Student: The target is a molybdopterin dinucleotide-binding domain-containing protein from Hyphomicrobiales, possibly just one domain of it: MLNVLESRLDTKALHRTGLTVGDVIAMLETFDPSAPLLVAGEYGGFEEVLGLRKINVKLNVNEADGFGPHEVAQPGQRPDVTAVTLRTAQR

The starting nanobody is: QVQLQESGGGLVQAGGSLRLSCAASGRSAEIYSMGWFRQAPGKEREFVAAVLLSLGLTYNADSVKGRFTISRDNAKNTVSLQMNSLKPEDTAVYYCAAFGFNRGTGRFERYWGQGTQVTVSS

Tutor: All structures and effects here are computed rather than measured, with each effect drawn from a comparison of predicted interfaces.

Student: Numbering sequentially along each chain, the first round is Ser54→Arg in the binder's CDR2. What happens?

Tutor: It is predicted to be beneficial. Serine hydrogen-bonds to the target's Asp23. Arginine forms a salt bridge there instead, hydrogen-bonds to the Gly18 backbone and rests against Leu9. These gains seem to outweigh the loss of contact between binder Tyr32 and Asp23, and between binder Leu55 and Gly18. This design becomes the current lead.

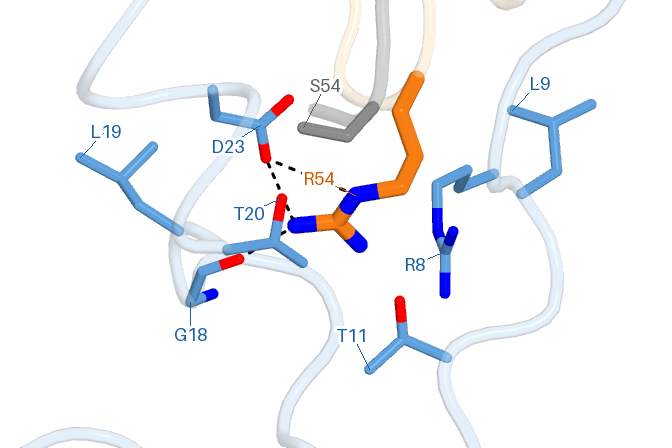
Ser54→Arg near target Leu9, Gly18 and Asp23, with the old side chain gray, the new one orange and target residues blue. In every panel, a dashed line is a polar contact in that particular model; the text follows the consensus of the predictions, so the two can differ.

Student: What about Arg110→Asn in CDR3?

Tutor: That change is predicted to be strongly deleterious. Arg110 makes a salt bridge with the target's Glu29, which short, uncharged asparagine cannot replace. The variant has no reliable binding pose, and arginine stays.

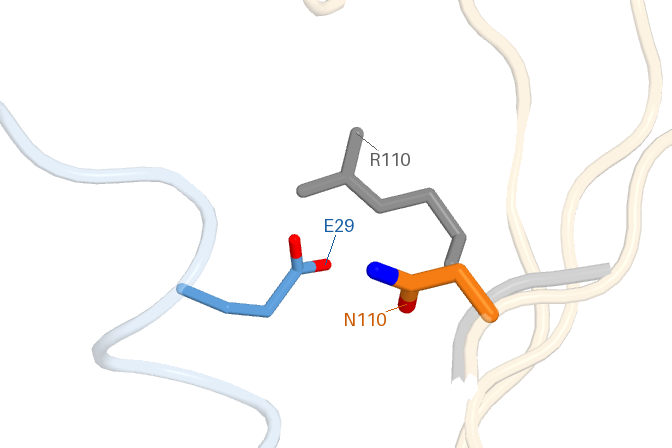
Arg110→Asn near target Glu29, with the variant laid onto the earlier design's pose.

Student: How does Arg54→His fare?

Tutor: The predicted effect is deleterious, and the binder can no longer be placed with confidence. Histidine is shorter and mostly uncharged, so it probably cannot engage both the target's Asp23 and the Gly18 backbone as arginine does. The current lead is unchanged.

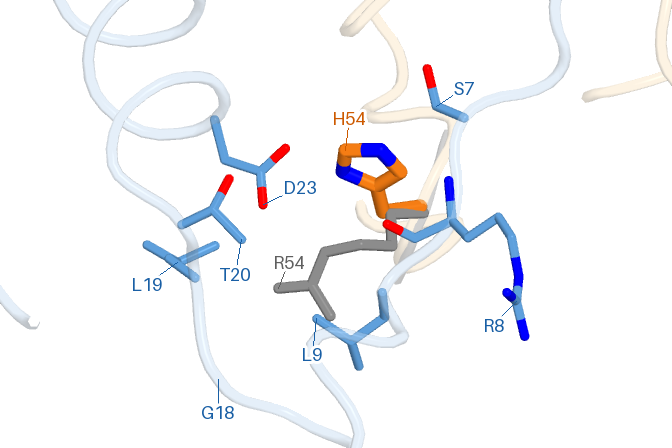
Arg54→His near target Leu9, Gly18 and Asp23.

Student: And Arg110→Tyr?

Tutor: Tyrosine is predicted to be deleterious, though less so than asparagine, and again the pose is uncertain. It offers bulk and a hydroxyl but no positive charge to pair with the target's Glu29, which may be the shortcoming they share. Arg110 remains.

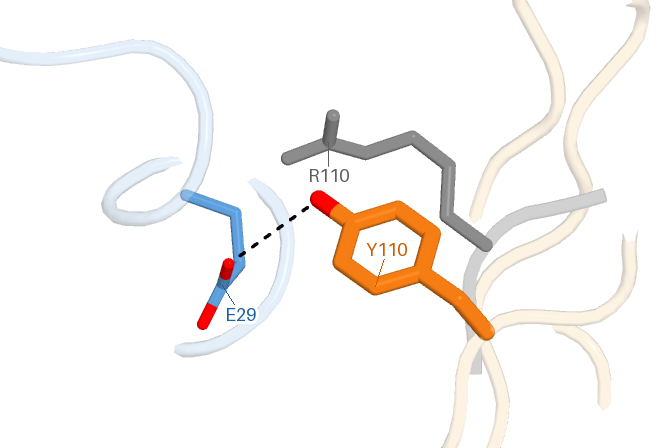
Arg110→Tyr near target Glu29.

Student: What does Leu55→Asn do in CDR2?

Tutor: It is predicted to be neutral. Leucine lies against Thr17 in a target loop, and asparagine keeps that contact while adding a hydrogen bond to the same residue's backbone. The pose shifts: binder Tyr32 and Arg54 now pack against Asp23, while binder Glu30 loses its packing and salt bridge with target Arg8. Gains and losses may cancel, and leucine stays for now.

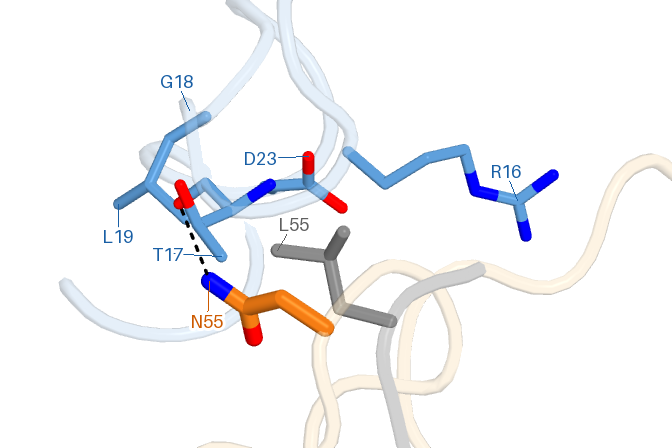
Leu55→Asn beside target Arg16, Thr17 and Gly18.

Student: Next is Arg103→Asp in CDR3. What does reversing the charge do?

Tutor: The prediction is neutral. Arg103 sits near the target's Arg8, where like charges could repel. Aspartate removes that pairing, but the binder shifts and the new side chain finds no lasting partner. Relieving the repulsion apparently gains little, and the change is not kept.

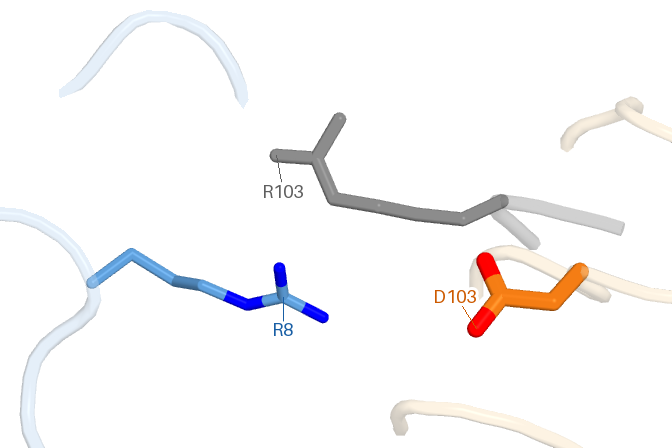
Arg103→Asp near target Arg8.

Student: What about Leu55→Ile?

Tutor: This one is predicted to be beneficial. Both side chains pack against target Thr17, while the pose moves and binder Glu30 loses its contacts with Arg8. Isoleucine branches closer to the backbone and might seat the loop differently, but the contacts do not explain the gain. Ile55 joins Arg54 in the current lead.

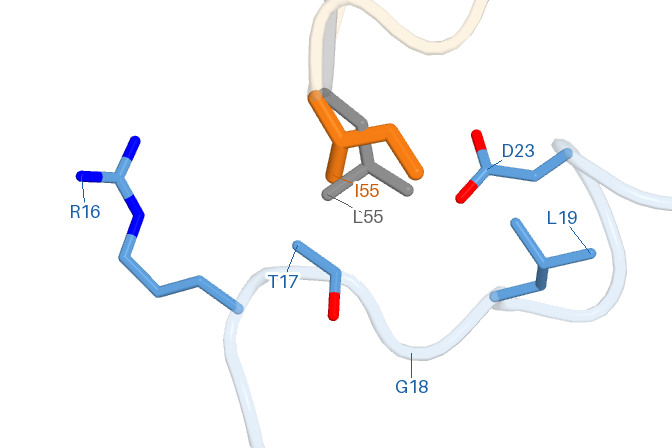
Leu55→Ile beside target Arg16, Thr17 and Gly18.

Student: Still in CDR2, how does Tyr59→Phe compare?

Tutor: Dropping the hydroxyl is predicted to be neutral. Tyrosine lies against Met27 on the target helix, and phenylalanine, in a shifted pose, touches both Met27 and Thr30. The ring seems to matter more than the hydroxyl here. The current lead keeps tyrosine.

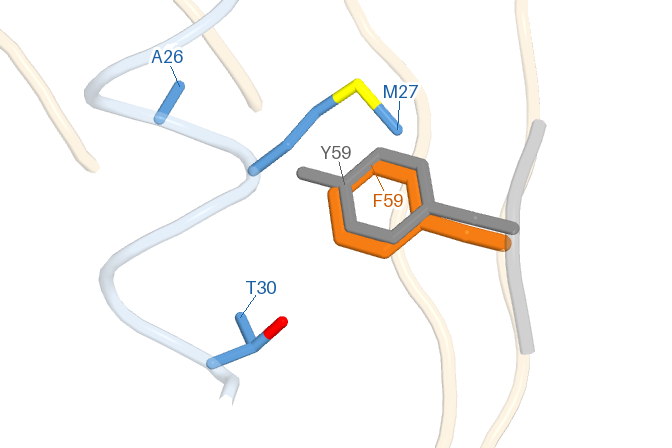
Tyr59→Phe beside target Ala26, Met27 and Thr30.

Student: And the same substitution in CDR1, Tyr32→Phe?

Tutor: There it is predicted to be deleterious. Either ring sits against the target's Gly22, whose lack of a side chain allows a close approach. No hydrogen bond to the target is seen to disappear, so the contacts leave the hydroxyl's value unexplained. Tyr32 is retained.

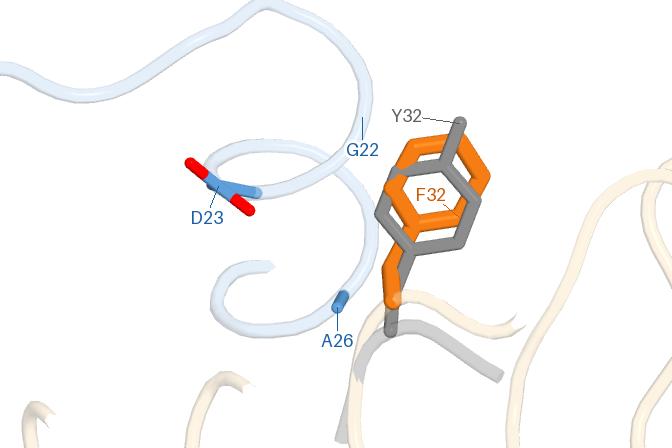
Tyr32→Phe near target Gly22, Asp23 and Ala26.

Student: What happens with Phe99→Lys in CDR3?

Tutor: A strongly deleterious effect is predicted. Phenylalanine covers Ile25, Ala26 and Glu29 on the target helix. Lysine still touches Ala26 and Glu29, even forming a salt bridge with the latter, but it loses Ile25 and the binder moves. A charged, flexible chain is probably a poor substitute for a broad ring on this partly hydrophobic patch. Phe99 stays.

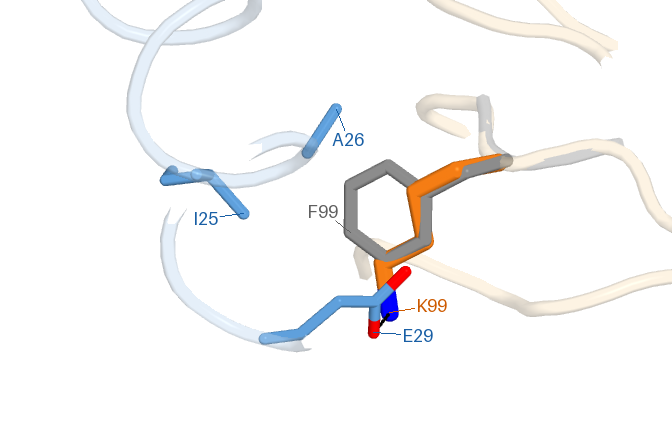
Phe99→Lys near target Ile25, Ala26 and Glu29, with the old binder laid onto the new pose.

Student: How about the binder's Glu30→Asp, in CDR1?

Tutor: It is predicted to be neutral. In the current lead Glu30 has no persistent contact with the target, and the shorter aspartate has none either. Elsewhere, binder Tyr59 gains a hydrogen bond to the backbone of target Ala26, without evident benefit. The change is not carried forward.

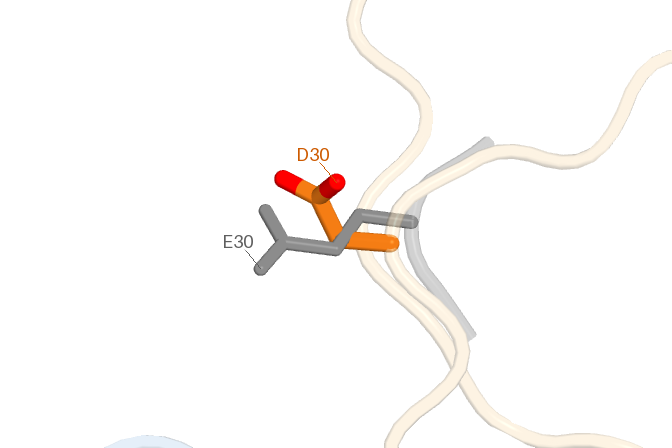
Glu30→Asp, with no target residue close enough to be drawn.

Student: What is the effect of Phe108→Leu in CDR3?

Tutor: Leucine is predicted to be deleterious. Both residues pack against the target's Ile25, so the partner alone does not account for the difference. The shorter, branched side chain may cover it less well. Phenylalanine remains.

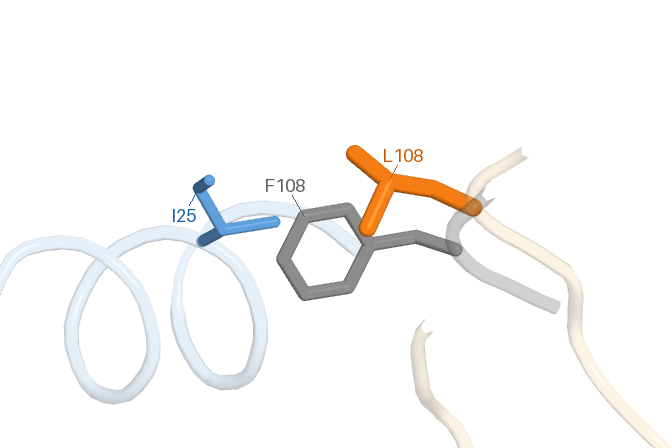
Phe108→Leu beside target Ile25.

Student: And Phe99→Arg?

Tutor: Like lysine, arginine is predicted to be strongly deleterious. It too keeps the target's Ala26 and Glu29, gains a salt bridge with Glu29 and loses Ile25. The pose shifts, bringing binder Phe108 against Gly22. Together these variants suggest that an ion pair cannot make up for the ring's hydrophobic packing, and Phe99 is kept.

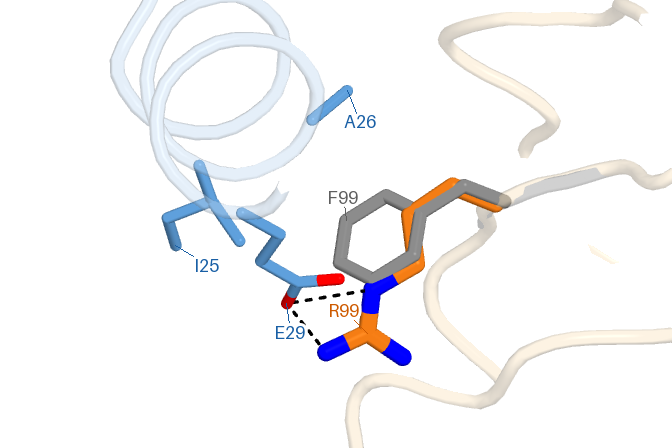
Phe99→Arg near target Ile25, Ala26 and Glu29, with the old binder laid onto the new pose.

Student: Back in CDR2, what does Arg54→Tyr do?

Tutor: The change is predicted to be strongly deleterious, leaving no dependable pose. In the current lead, arginine pairs with the target's Asp23 and hydrogen-bonds to the Gly18 backbone. A rigid, uncharged ring presumably cannot reproduce that arrangement, so arginine stays.

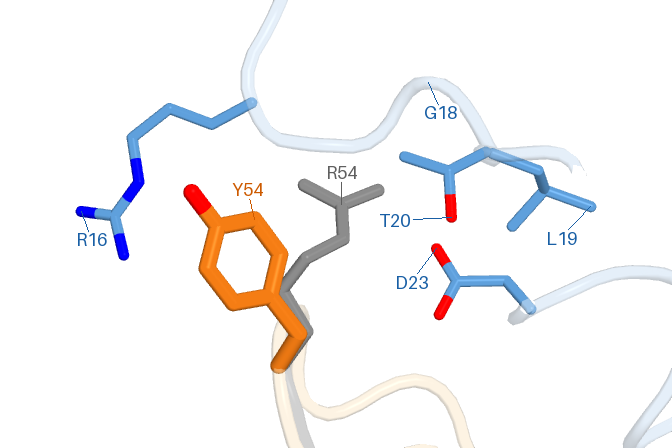
Arg54→Tyr near target Gly18 and Asp23, with the variant laid onto the earlier design's pose.

Student: What about Arg54→Lys?

Tutor: It is also predicted to be strongly deleterious, and the binder's placement is again uncertain. Lysine keeps the positive charge, so charge alone appears insufficient. Arginine's flat guanidinium group spreads out its hydrogen-bond donors, which may let it hold the target's Asp23 and the Gly18 backbone together. The current lead stands.

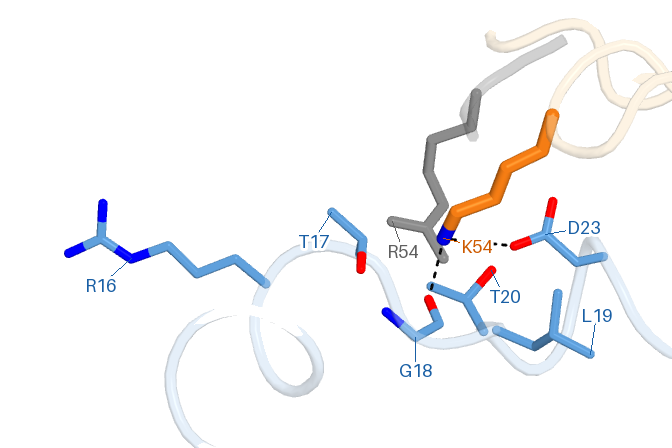
Arg54→Lys near target Gly18, Thr20 and Asp23.

Student: How does Tyr59→Trp turn out?

Tutor: Tryptophan is predicted to be beneficial. Where tyrosine packs only on the target's Met27, the larger ring spreads across Ala26, Met27, Thr30 and Phe31, and the residue hydrogen-bonds to Thr30. Binder Arg54 also gains a hydrogen bond to the Arg16 backbone. Fuller coverage of this largely nonpolar surface is a likely reason for the gain. Trp59 enters the current lead.

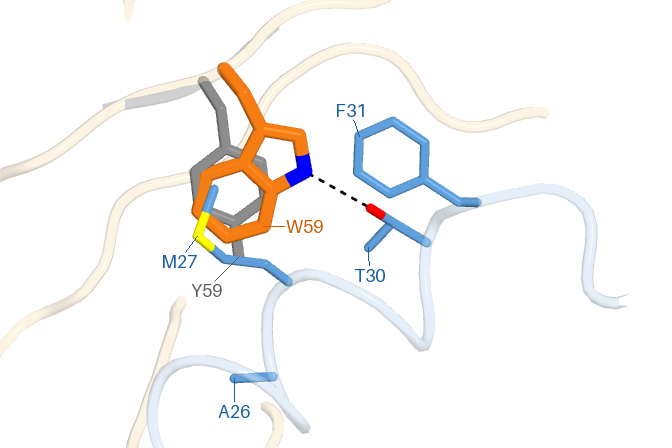
Tyr59→Trp beside target Ala26, Met27, Thr30 and Phe31.

Student: And Arg110→Lys?

Tutor: That swap is predicted to be neutral. Arginine now makes both a salt bridge and a backbone hydrogen bond with the target's Glu29, and lysine keeps just the salt bridge. Considering asparagine and tyrosine too, a positive charge on a long side chain seems to be what this position needs. The current lead retains arginine.

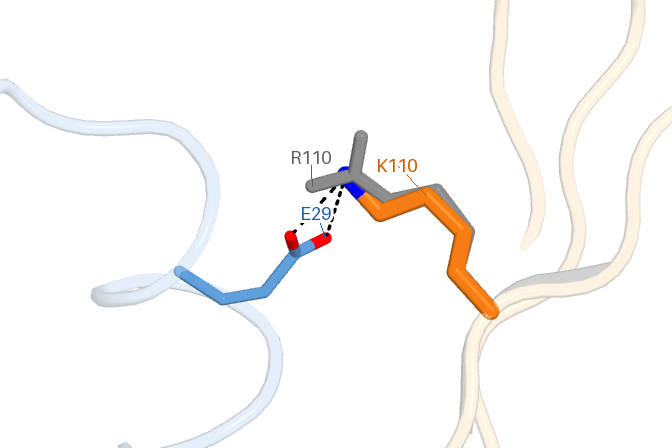
Arg110→Lys near target Glu29.

Student: What comes of Arg54→Asp?

Tutor: It is predicted to be deleterious. Arginine's salt bridge with target Asp23 and its hydrogen bonds to the Arg16 and Gly18 backbone are lost, and aspartate puts a like charge near Asp23. In a shifted pose, it packs against target Arg8 and forms a salt bridge with it. Binder Tyr32 gains contact with Arg8 and Asp23, while Ile55 leaves Thr17. This alternative arrangement may explain why the penalty is smaller than for lysine or tyrosine, but Arg54 stays.

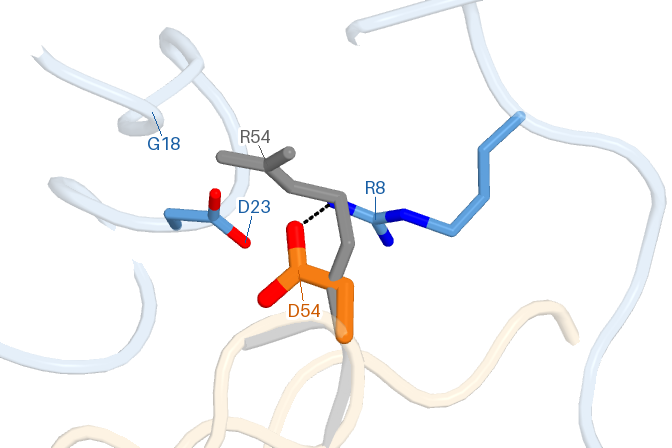
Arg54→Asp near target Arg8, Gly18 and Asp23, with the old binder laid onto the new pose.

Student: What about Phe108→Met?

Tutor: The predicted effect is neutral. Methionine packs against the target's Ile25, as phenylalanine does, so a ring seems unnecessary. Its long, flexible chain may adapt to that surface better than leucine's, although the contacts do not distinguish them. The current lead keeps Phe108.

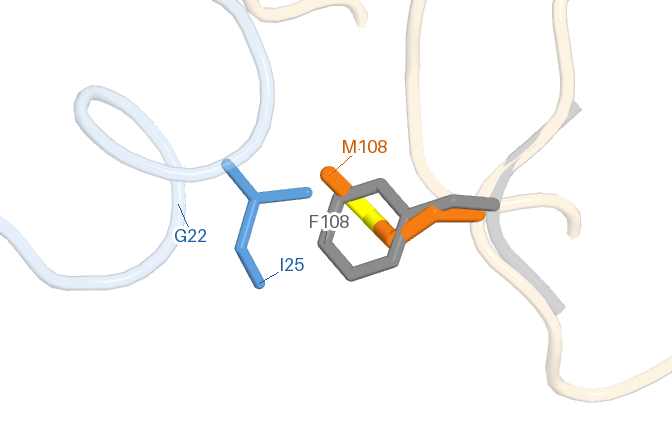
Phe108→Met near target Gly22 and Ile25.

Student: Which design comes out best overall?

Tutor: The one carrying Ser54→Arg + Leu55→Ile + Tyr59→Trp, all in CDR2. It is predicted to be far better than the start, and its interface is modelled with confidence.

Its sequence is: QVQLQESGGGLVQAGGSLRLSCAASGRSAEIYSMGWFRQAPGKEREFVAAVLLRIGLTWNADSVKGRFTISRDNAKNTVSLQMNSLKPEDTAVYYCAAFGFNRGTGRFERYWGQGTQVTVSS

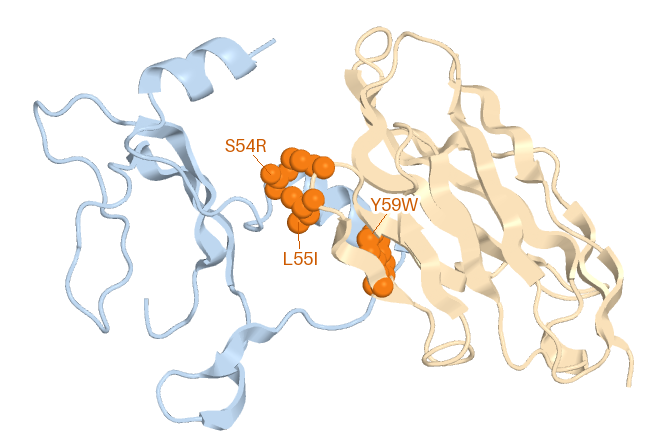
The whole final complex, with the target pale blue, the binder pale orange and the side chains that differ from the start as orange spheres.

Student: So what does this target want from a binder?

Tutor: The predictions favor hydrophobic cover along the target helix from Gly22 to Thr30, with positive side chains placed at its acidic residues. At binder position 54 they favor arginine specifically, linking Asp23 to the backbone of Arg16 and Gly18 in the adjoining loop. At position 110, either arginine or lysine can pair with Glu29.

For packing, they favor tryptophan at binder position 59, over target Ala26, Met27, Thr30 and Phe31, and phenylalanine at 99, over Ile25, Ala26 and Glu29. Phenylalanine or methionine suits position 108 against Ile25, isoleucine suits 55 against Thr17, and tyrosine suits 32 against Gly22. The binder's Leu52 and Leu57 also touch Met27, and its framework Phe47 touches Thr30, but these positions are untested.

The predictions argue against replacing Arg54, even with lysine, removing the charge at 110, or trading Phe99 for a positive residue to gain a salt bridge. Leucine at 108 and phenylalanine at 32 are also disfavored, while the changes tried at binder positions 30 and 103 make little difference.